Q: The target is an addiction module antitoxin, with this sequence: MYRLRFEKRVFKDLDKIPNNDALRIDNNIRMLKENPHPPGSKKLTGEHSLYRIRQGNYRIIYTVSHATREVRILAVRHRKEAYR

The starting nanobody, numbered sequentially along its chain, is: QVQLQESGGGLVQAGGSLTLSCAVSGLTSRYNILGWFRQAPGKEREFVAAILTFVDEPYYTDSVKGRFTISRDNAKNTVFLQMNSLKPEDTAVYYCAAVDLRYSTNESSPSAYAYWGQGTQVTVSS

The predicted pose of the binder on its target:
């Protein structure tokens, strides 16, 4: 099982998201502990171990370290802003 | 107003088990760190365990890994610390603490926590 770590901005991002969407995002993040590469995950171009998964109009941006068995959540962004 | 109340402390023999509870009320965010700290006489308050409430992600200090389990009861807003294989060096006052993750992500520093309970004594006899 992977351990979760969070960048501080994630909680500010989530606070701006409607509650139902935020709960679904929480569940998707929780599932990364068991499988950091779930169906629909995509590696982002040009970056080592940088990935995203989708939930509705939102993207969860994260990194994976297999060596330390950690998933680090970097941001939750609206789809128009997911690549910044 | 945020309130934290610990219970479940007591006297137990080495090798024994004890479950601490912390009743939590008044939190308005679902993005919190809830933590357990302990303080032995003459020592500084030290981190024991913490849990991130929205994903139930636990963190432990090294000396308790494999012996202690932090968990919570979502329905009752209660945080638990299950302590197994207790040792005399676990003797301390145990404190429950809380902070909103928007203001702190440092689960192991006492100064990062905004709200504290009154403490419950755990004594482990040899």

All structures and outcomes here are computed predictions, not laboratory measurements.

What does Phe54Trp do in the binder's CDR2?

A: It is predicted to weaken binding. Phe54 rests against the target's Phe6, Phe11 and Asp26, and its backbone hydrogen-bonds to target Arg30. Tryptophan keeps all of this and adds a hydrogen bond to Asp26, so the contacts don't explain the loss, though the larger ring may fit less comfortably. Phe54 stays.

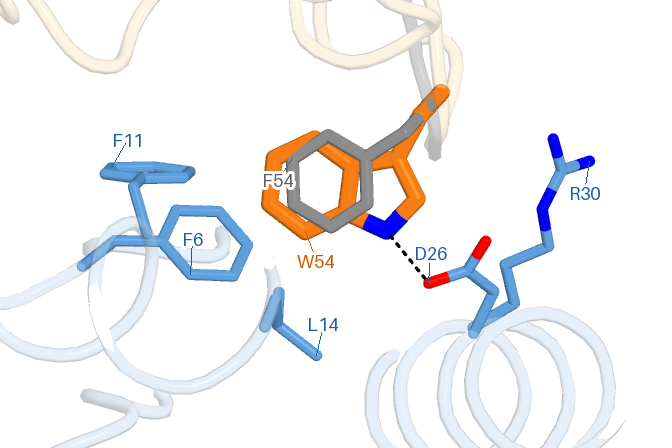
Phe54Trp near target Phe6, Phe11, Leu14, Asp26 and Arg30, with the old side chain gray, the new one orange and target residues blue. The close-ups each come from a single predicted structure, whose polar contacts are dashed; the text goes by what most predictions agree on, which may be fewer bonds.

Q: And Leu101Trp, in CDR3?

A: Predicted binding is about the same. Leucine touches target Phe11, while tryptophan also reaches Phe6. Meanwhile, binder Phe54 trades target Phe11 for Leu14, and binder Val55 gains a backbone hydrogen bond to target Lys33. These changes may offset each other, and leucine is retained.

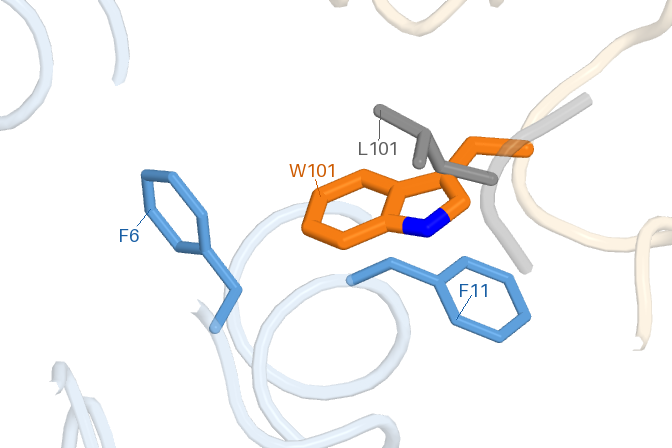
Leu101Trp beside target Phe6 and Phe11.

Q: How does Thr105Gly fare in the same loop?

A: The calculation neither favors nor disfavors it. Threonine lies against target Lys8 and Phe11, whereas glycine makes no lasting contact. That packing appears dispensable here, but the edit is not kept.

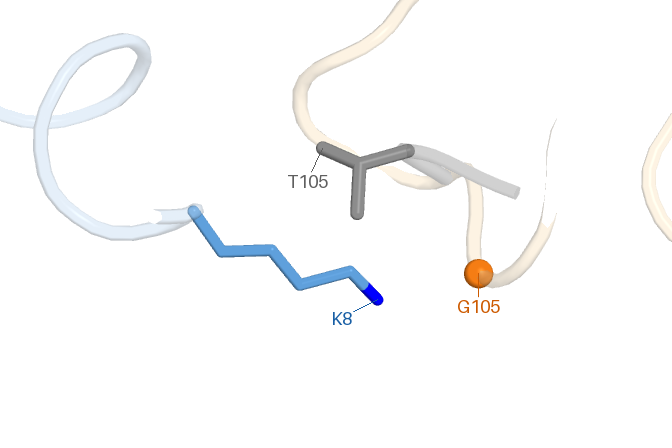
Thr105Gly near target Lys8, with the old binder overlaid on the new pose.

Q: What about Glu57Lys, in CDR2?

A: This mutant is predicted to bind far worse. Glu57 forms a salt bridge with target Lys33, packs against Leu4 and hydrogen-bonds to that residue's backbone. With lysine, the model cannot place the binder reliably. Setting a positive charge where an acid paired with Lys33 probably turns attraction into repulsion.

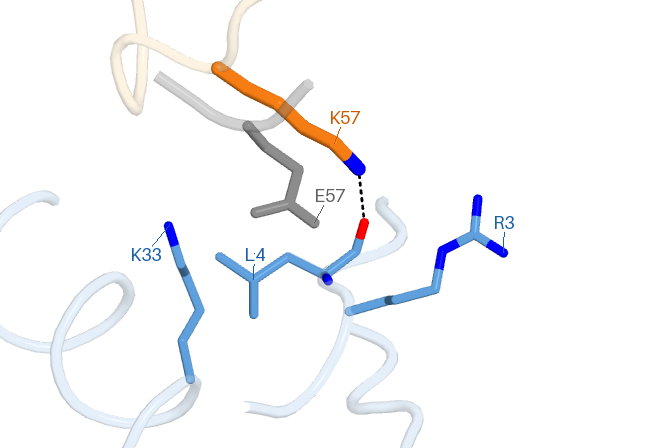
Glu57Lys with target Arg3, Leu4 and Lys33.

Q: What happens with Asn106Asp, in CDR3?

A: The calculation favors it, and this mutant becomes the working design. Neither residue touches the target consistently, so direct contacts offer no explanation. The added negative charge might complement the target's many lysines and arginines, or influence the loop's shape.

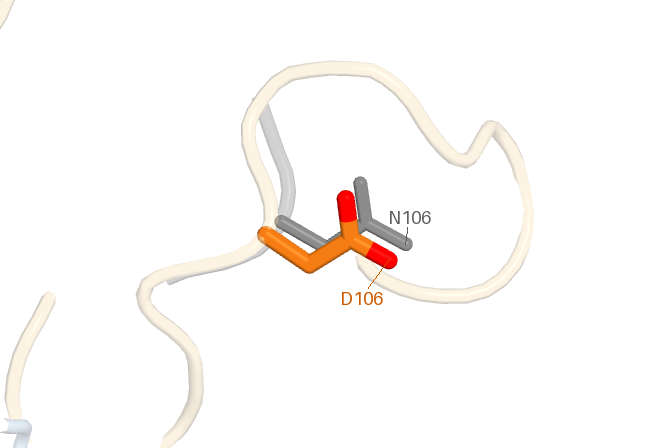
Asn106Asp, with no target residue close enough to draw.

Q: And Ser109Asp, further along CDR3?

A: It is predicted to bind worse than the working design, so serine stays. Neither side chain has a stable target contact, leaving the cause unclear. Extra negative charge is evidently not favored everywhere in this loop.

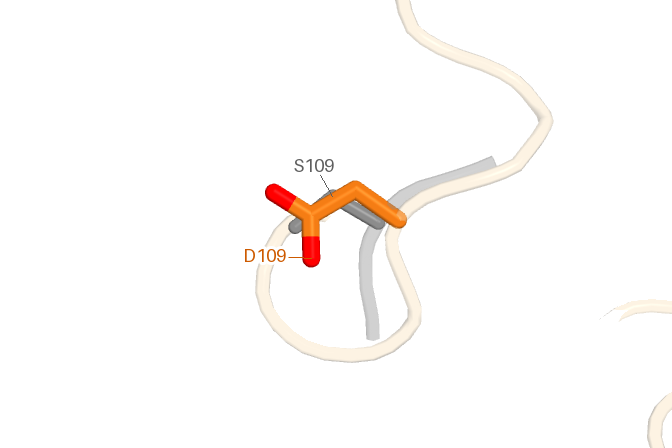
Ser109Asp, with no target residues within drawing range.

Q: How about Tyr103Gly, also in CDR3?

A: The edit is disfavored by the calculation. Tyrosine only grazes target Lys8, as does glycine, and binder Val55 even gains a backbone hydrogen bond to target Lys33. The loss may arise within the loop, which glycine could make more flexible.

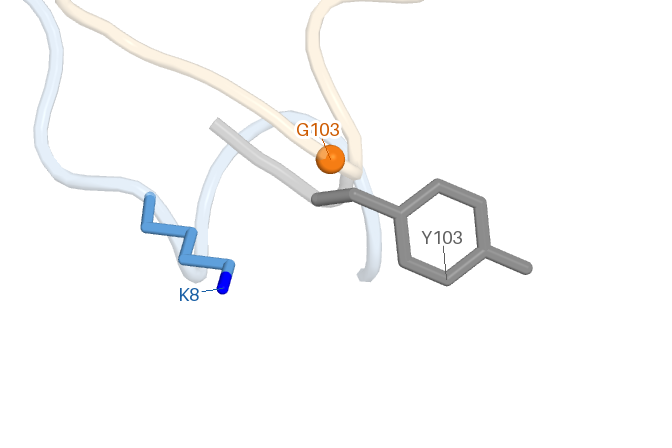
Tyr103Gly near target Lys8.

Q: What does the neighboring edit Arg102Leu do?

A: Predicted binding weakens. Arg102 lies along target Phe11, Lys12 and Asp15 and forms a salt bridge with Asp15. Leucine still touches Lys12 and Asp15 but loses both the bridge and Phe11. Arginine's length and positive tip seem well matched to this mixed aromatic and charged surface.

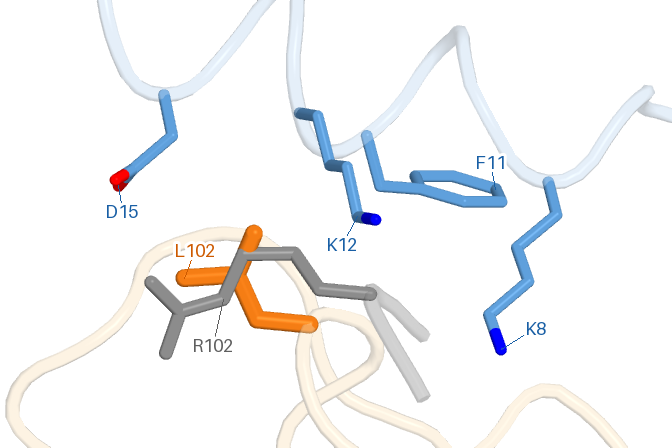
Arg102Leu with target Lys8, Phe11, Lys12 and Asp15.

Q: Returning to position 103, what about Tyr103Phe?

A: This mutant is predicted to bind worse. The faint contact with target Lys8 disappears, and binder Tyr31 and Thr105 both lose their packing on target Phe11. Since glycine and phenylalanine both fall short, tyrosine's hydroxyl may help organize the binding loops. Tyr103 stays.

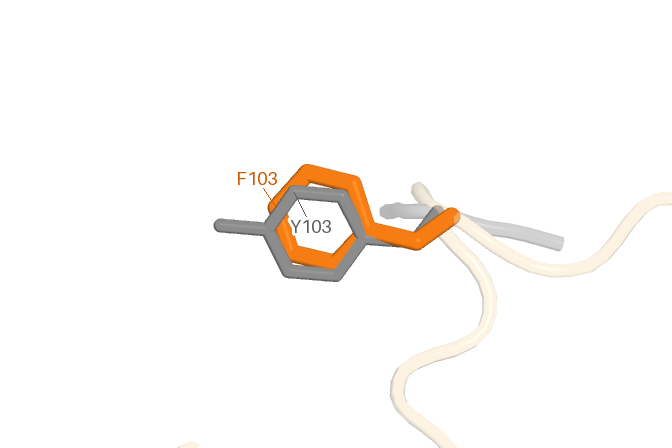
Tyr103Phe, with the old binder overlaid on the new pose and no target residue near enough to show.

Q: What is the outcome of Ile33Leu, in CDR1?

A: It is predicted to strengthen binding, so the working design now carries it alongside Asn106Asp. Neither isoleucine nor leucine contacts the target steadily. The effect is presumably indirect, with the different branching perhaps changing how the loops settle against each other.

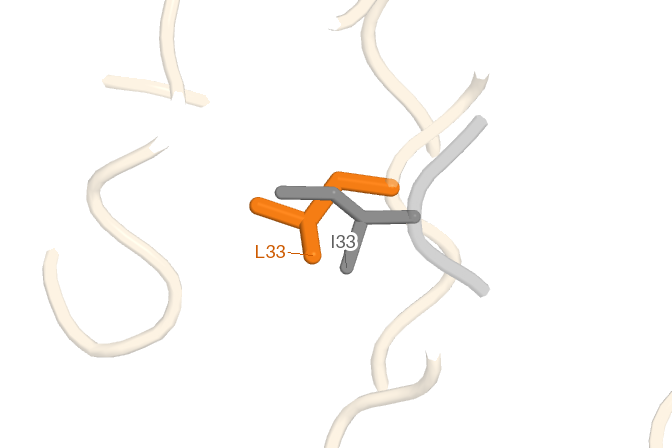
Ile33Leu, with no target residue close enough to draw.

Q: And Leu34Met, next to it?

A: The calculation strongly disfavors it. Neither residue has a sustained target contact, yet the interface shifts. Binder Phe54 loses target Leu14 and Ile29, and binder Val55 loses target Asp26. In exchange, binder Arg30 packs on target Leu23 and forms a salt bridge with Asp26, while Phe54's backbone bonds to the target's own Arg30, all as in the starting design. Leu34 may support the loops from beneath, and it stays.

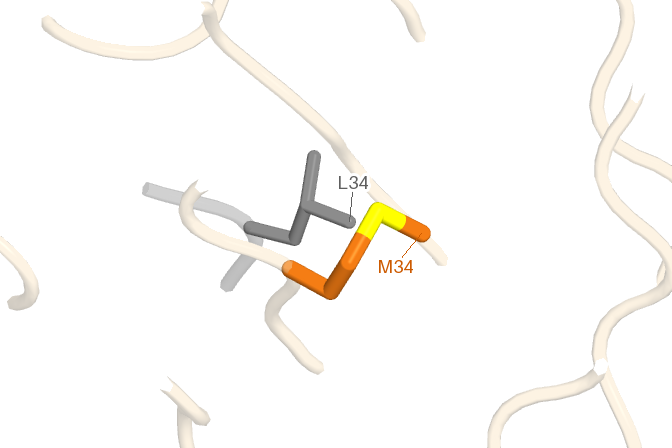
Leu34Met, with no target residues within drawing range.

Q: What does Arg30Glu do in the binder's CDR1?

A: Predicted binding is essentially unchanged. In the working design, this arginine hydrogen-bonds to target Asn19, while glutamate finds no steady partner. That bond appears to matter little, since even reversing the charge is tolerated. The edit is not carried forward.

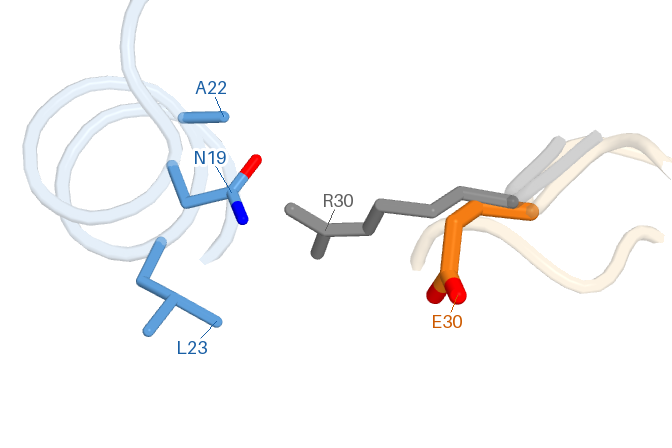
Binder edit Arg30Glu near target Asn19, Ala22 and Leu23.

Q: How does Ser104Gly fare, in CDR3?

A: Binding is predicted to weaken greatly. Serine merely brushes target Lys8, and glycine loses that touch. Further away, binder Phe54 and Val55 both leave target Ile29, and Val55 leaves Asp26. The salt bridge from binder Arg30 to target Asp26 returns, as does Phe54's backbone bond to target Arg30. A looser CDR3 may alter how the whole binder sits.

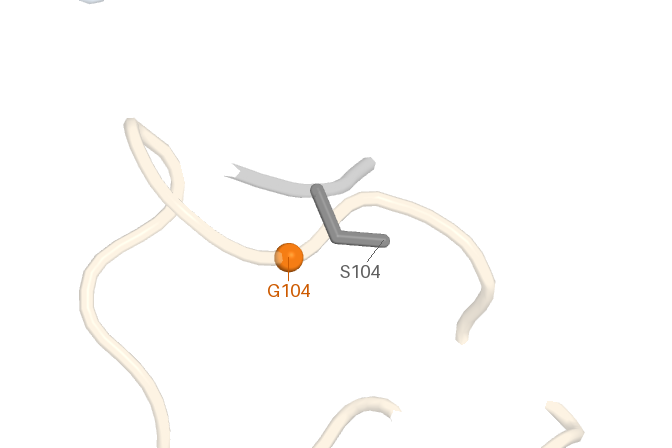
Ser104Gly, with no target residue near enough to show.

Q: What about Tyr31Phe, in CDR1?

A: This mutant is predicted to bind much worse. Tyr31 nestles against target Phe11 and Leu14, but with phenylalanine no dependable binding arrangement emerges. Only the hydroxyl is removed, which suggests it matters, although the contacts identify no hydrogen-bond partner for it on the target.

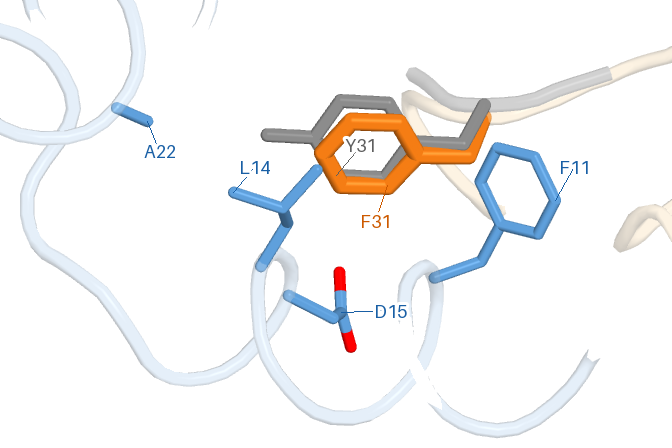
Tyr31Phe with target Phe11, Leu14, Asp15 and Ala22.

Q: What does Leu101Trp do in the current working design?

A: Here it is strongly disfavored by the calculation. Like leucine, tryptophan touches only target Phe11. Binder Phe54 loses target Ile29, and binder Val55 loses Asp26 while its backbone bond moves from target Arg30 to Lys33. Binder Arg30 again pairs with target Asp26, and Phe54's backbone with target Arg30. The same edit was neutral before Asn106Asp and Ile33Leu, so the present arrangement seems less able to accommodate it.

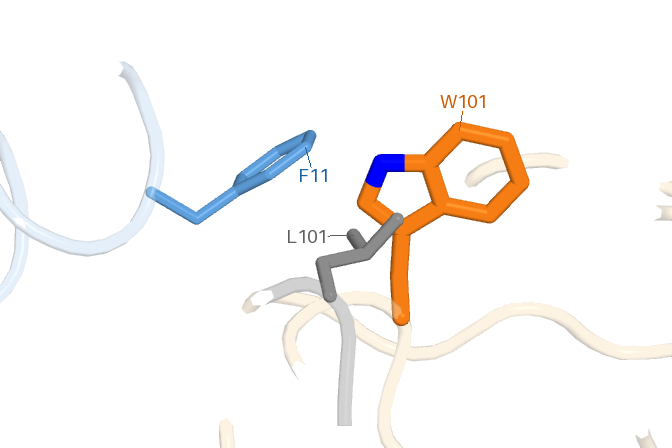
Leu101Trp beside target Phe11.

Q: And Leu101Ile?

A: It is predicted to weaken binding, though less than tryptophan does. Isoleucine keeps leucine's contact with target Phe11, but brings the same rearrangement around binder Arg30, Phe54 and Val55. Because isoleucine is no larger than leucine, shape probably matters here as well as bulk. Leu101 stays.

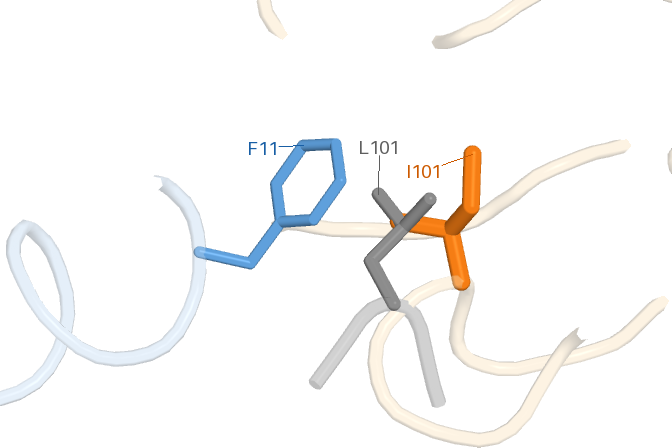
Leu101Ile beside target Phe11.

Q: Which design comes out best overall?

A: The one carrying Ile33Leu and Asn106Asp. It is predicted to bind far better than the start, with moderate confidence in the modelled interface. Its sequence is: QVQLQESGGGLVQAGGSLTLSCAVSGLTSRYNLLGWFRQAPGKEREFVAAILTFVDEPYYTDSVKGRFTISRDNAKNTVFLQMNSLKPEDTAVYYCAAVDLRYSTDESSPSAYAYWGQGTQVTVSS

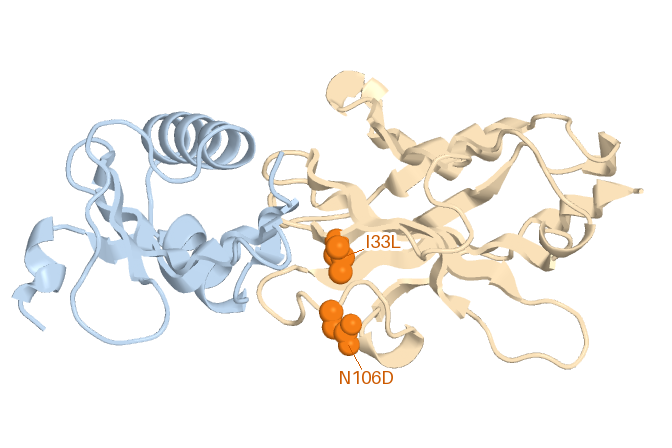
The whole final complex, with the target pale blue, the binder pale orange and side chains that differ from the start as orange spheres.

Q: What does this target want from a binder?

A: The predictions favor close hydrophobic packing over the target's Phe6, Phe11, Leu14 and Ile29. The binder covers this patch with Tyr31, Leu52, Phe54, Val55 and Leu101. Among the variants tried, tyrosine is preferred at 31, phenylalanine at 54 and, in the final design, leucine at 101.

Around the patch, they favor matched charges: an acid at binder position 57 for target Lys33, and arginine at 102 for target Asp15. Binder Asp56 and Glu107 also pair with target Arg30 and Arg5, and Tyr59 bonds to the backbone of target Leu4, though no edit probes these. Binder Arg30 and Thr105 each tolerate the replacement tried.

Residues with little or no target contact matter too, probably by shaping the loops. The predictions favor Leu33, Leu34, Tyr103, Ser104, Asp106 and Ser109. They argue against reversing the charge at 57, removing the hydroxyl at 31 or 103, placing glycine at 103 or 104, and accepting edits that pull Phe54 off target Ile29, even when a salt bridge appears in exchange.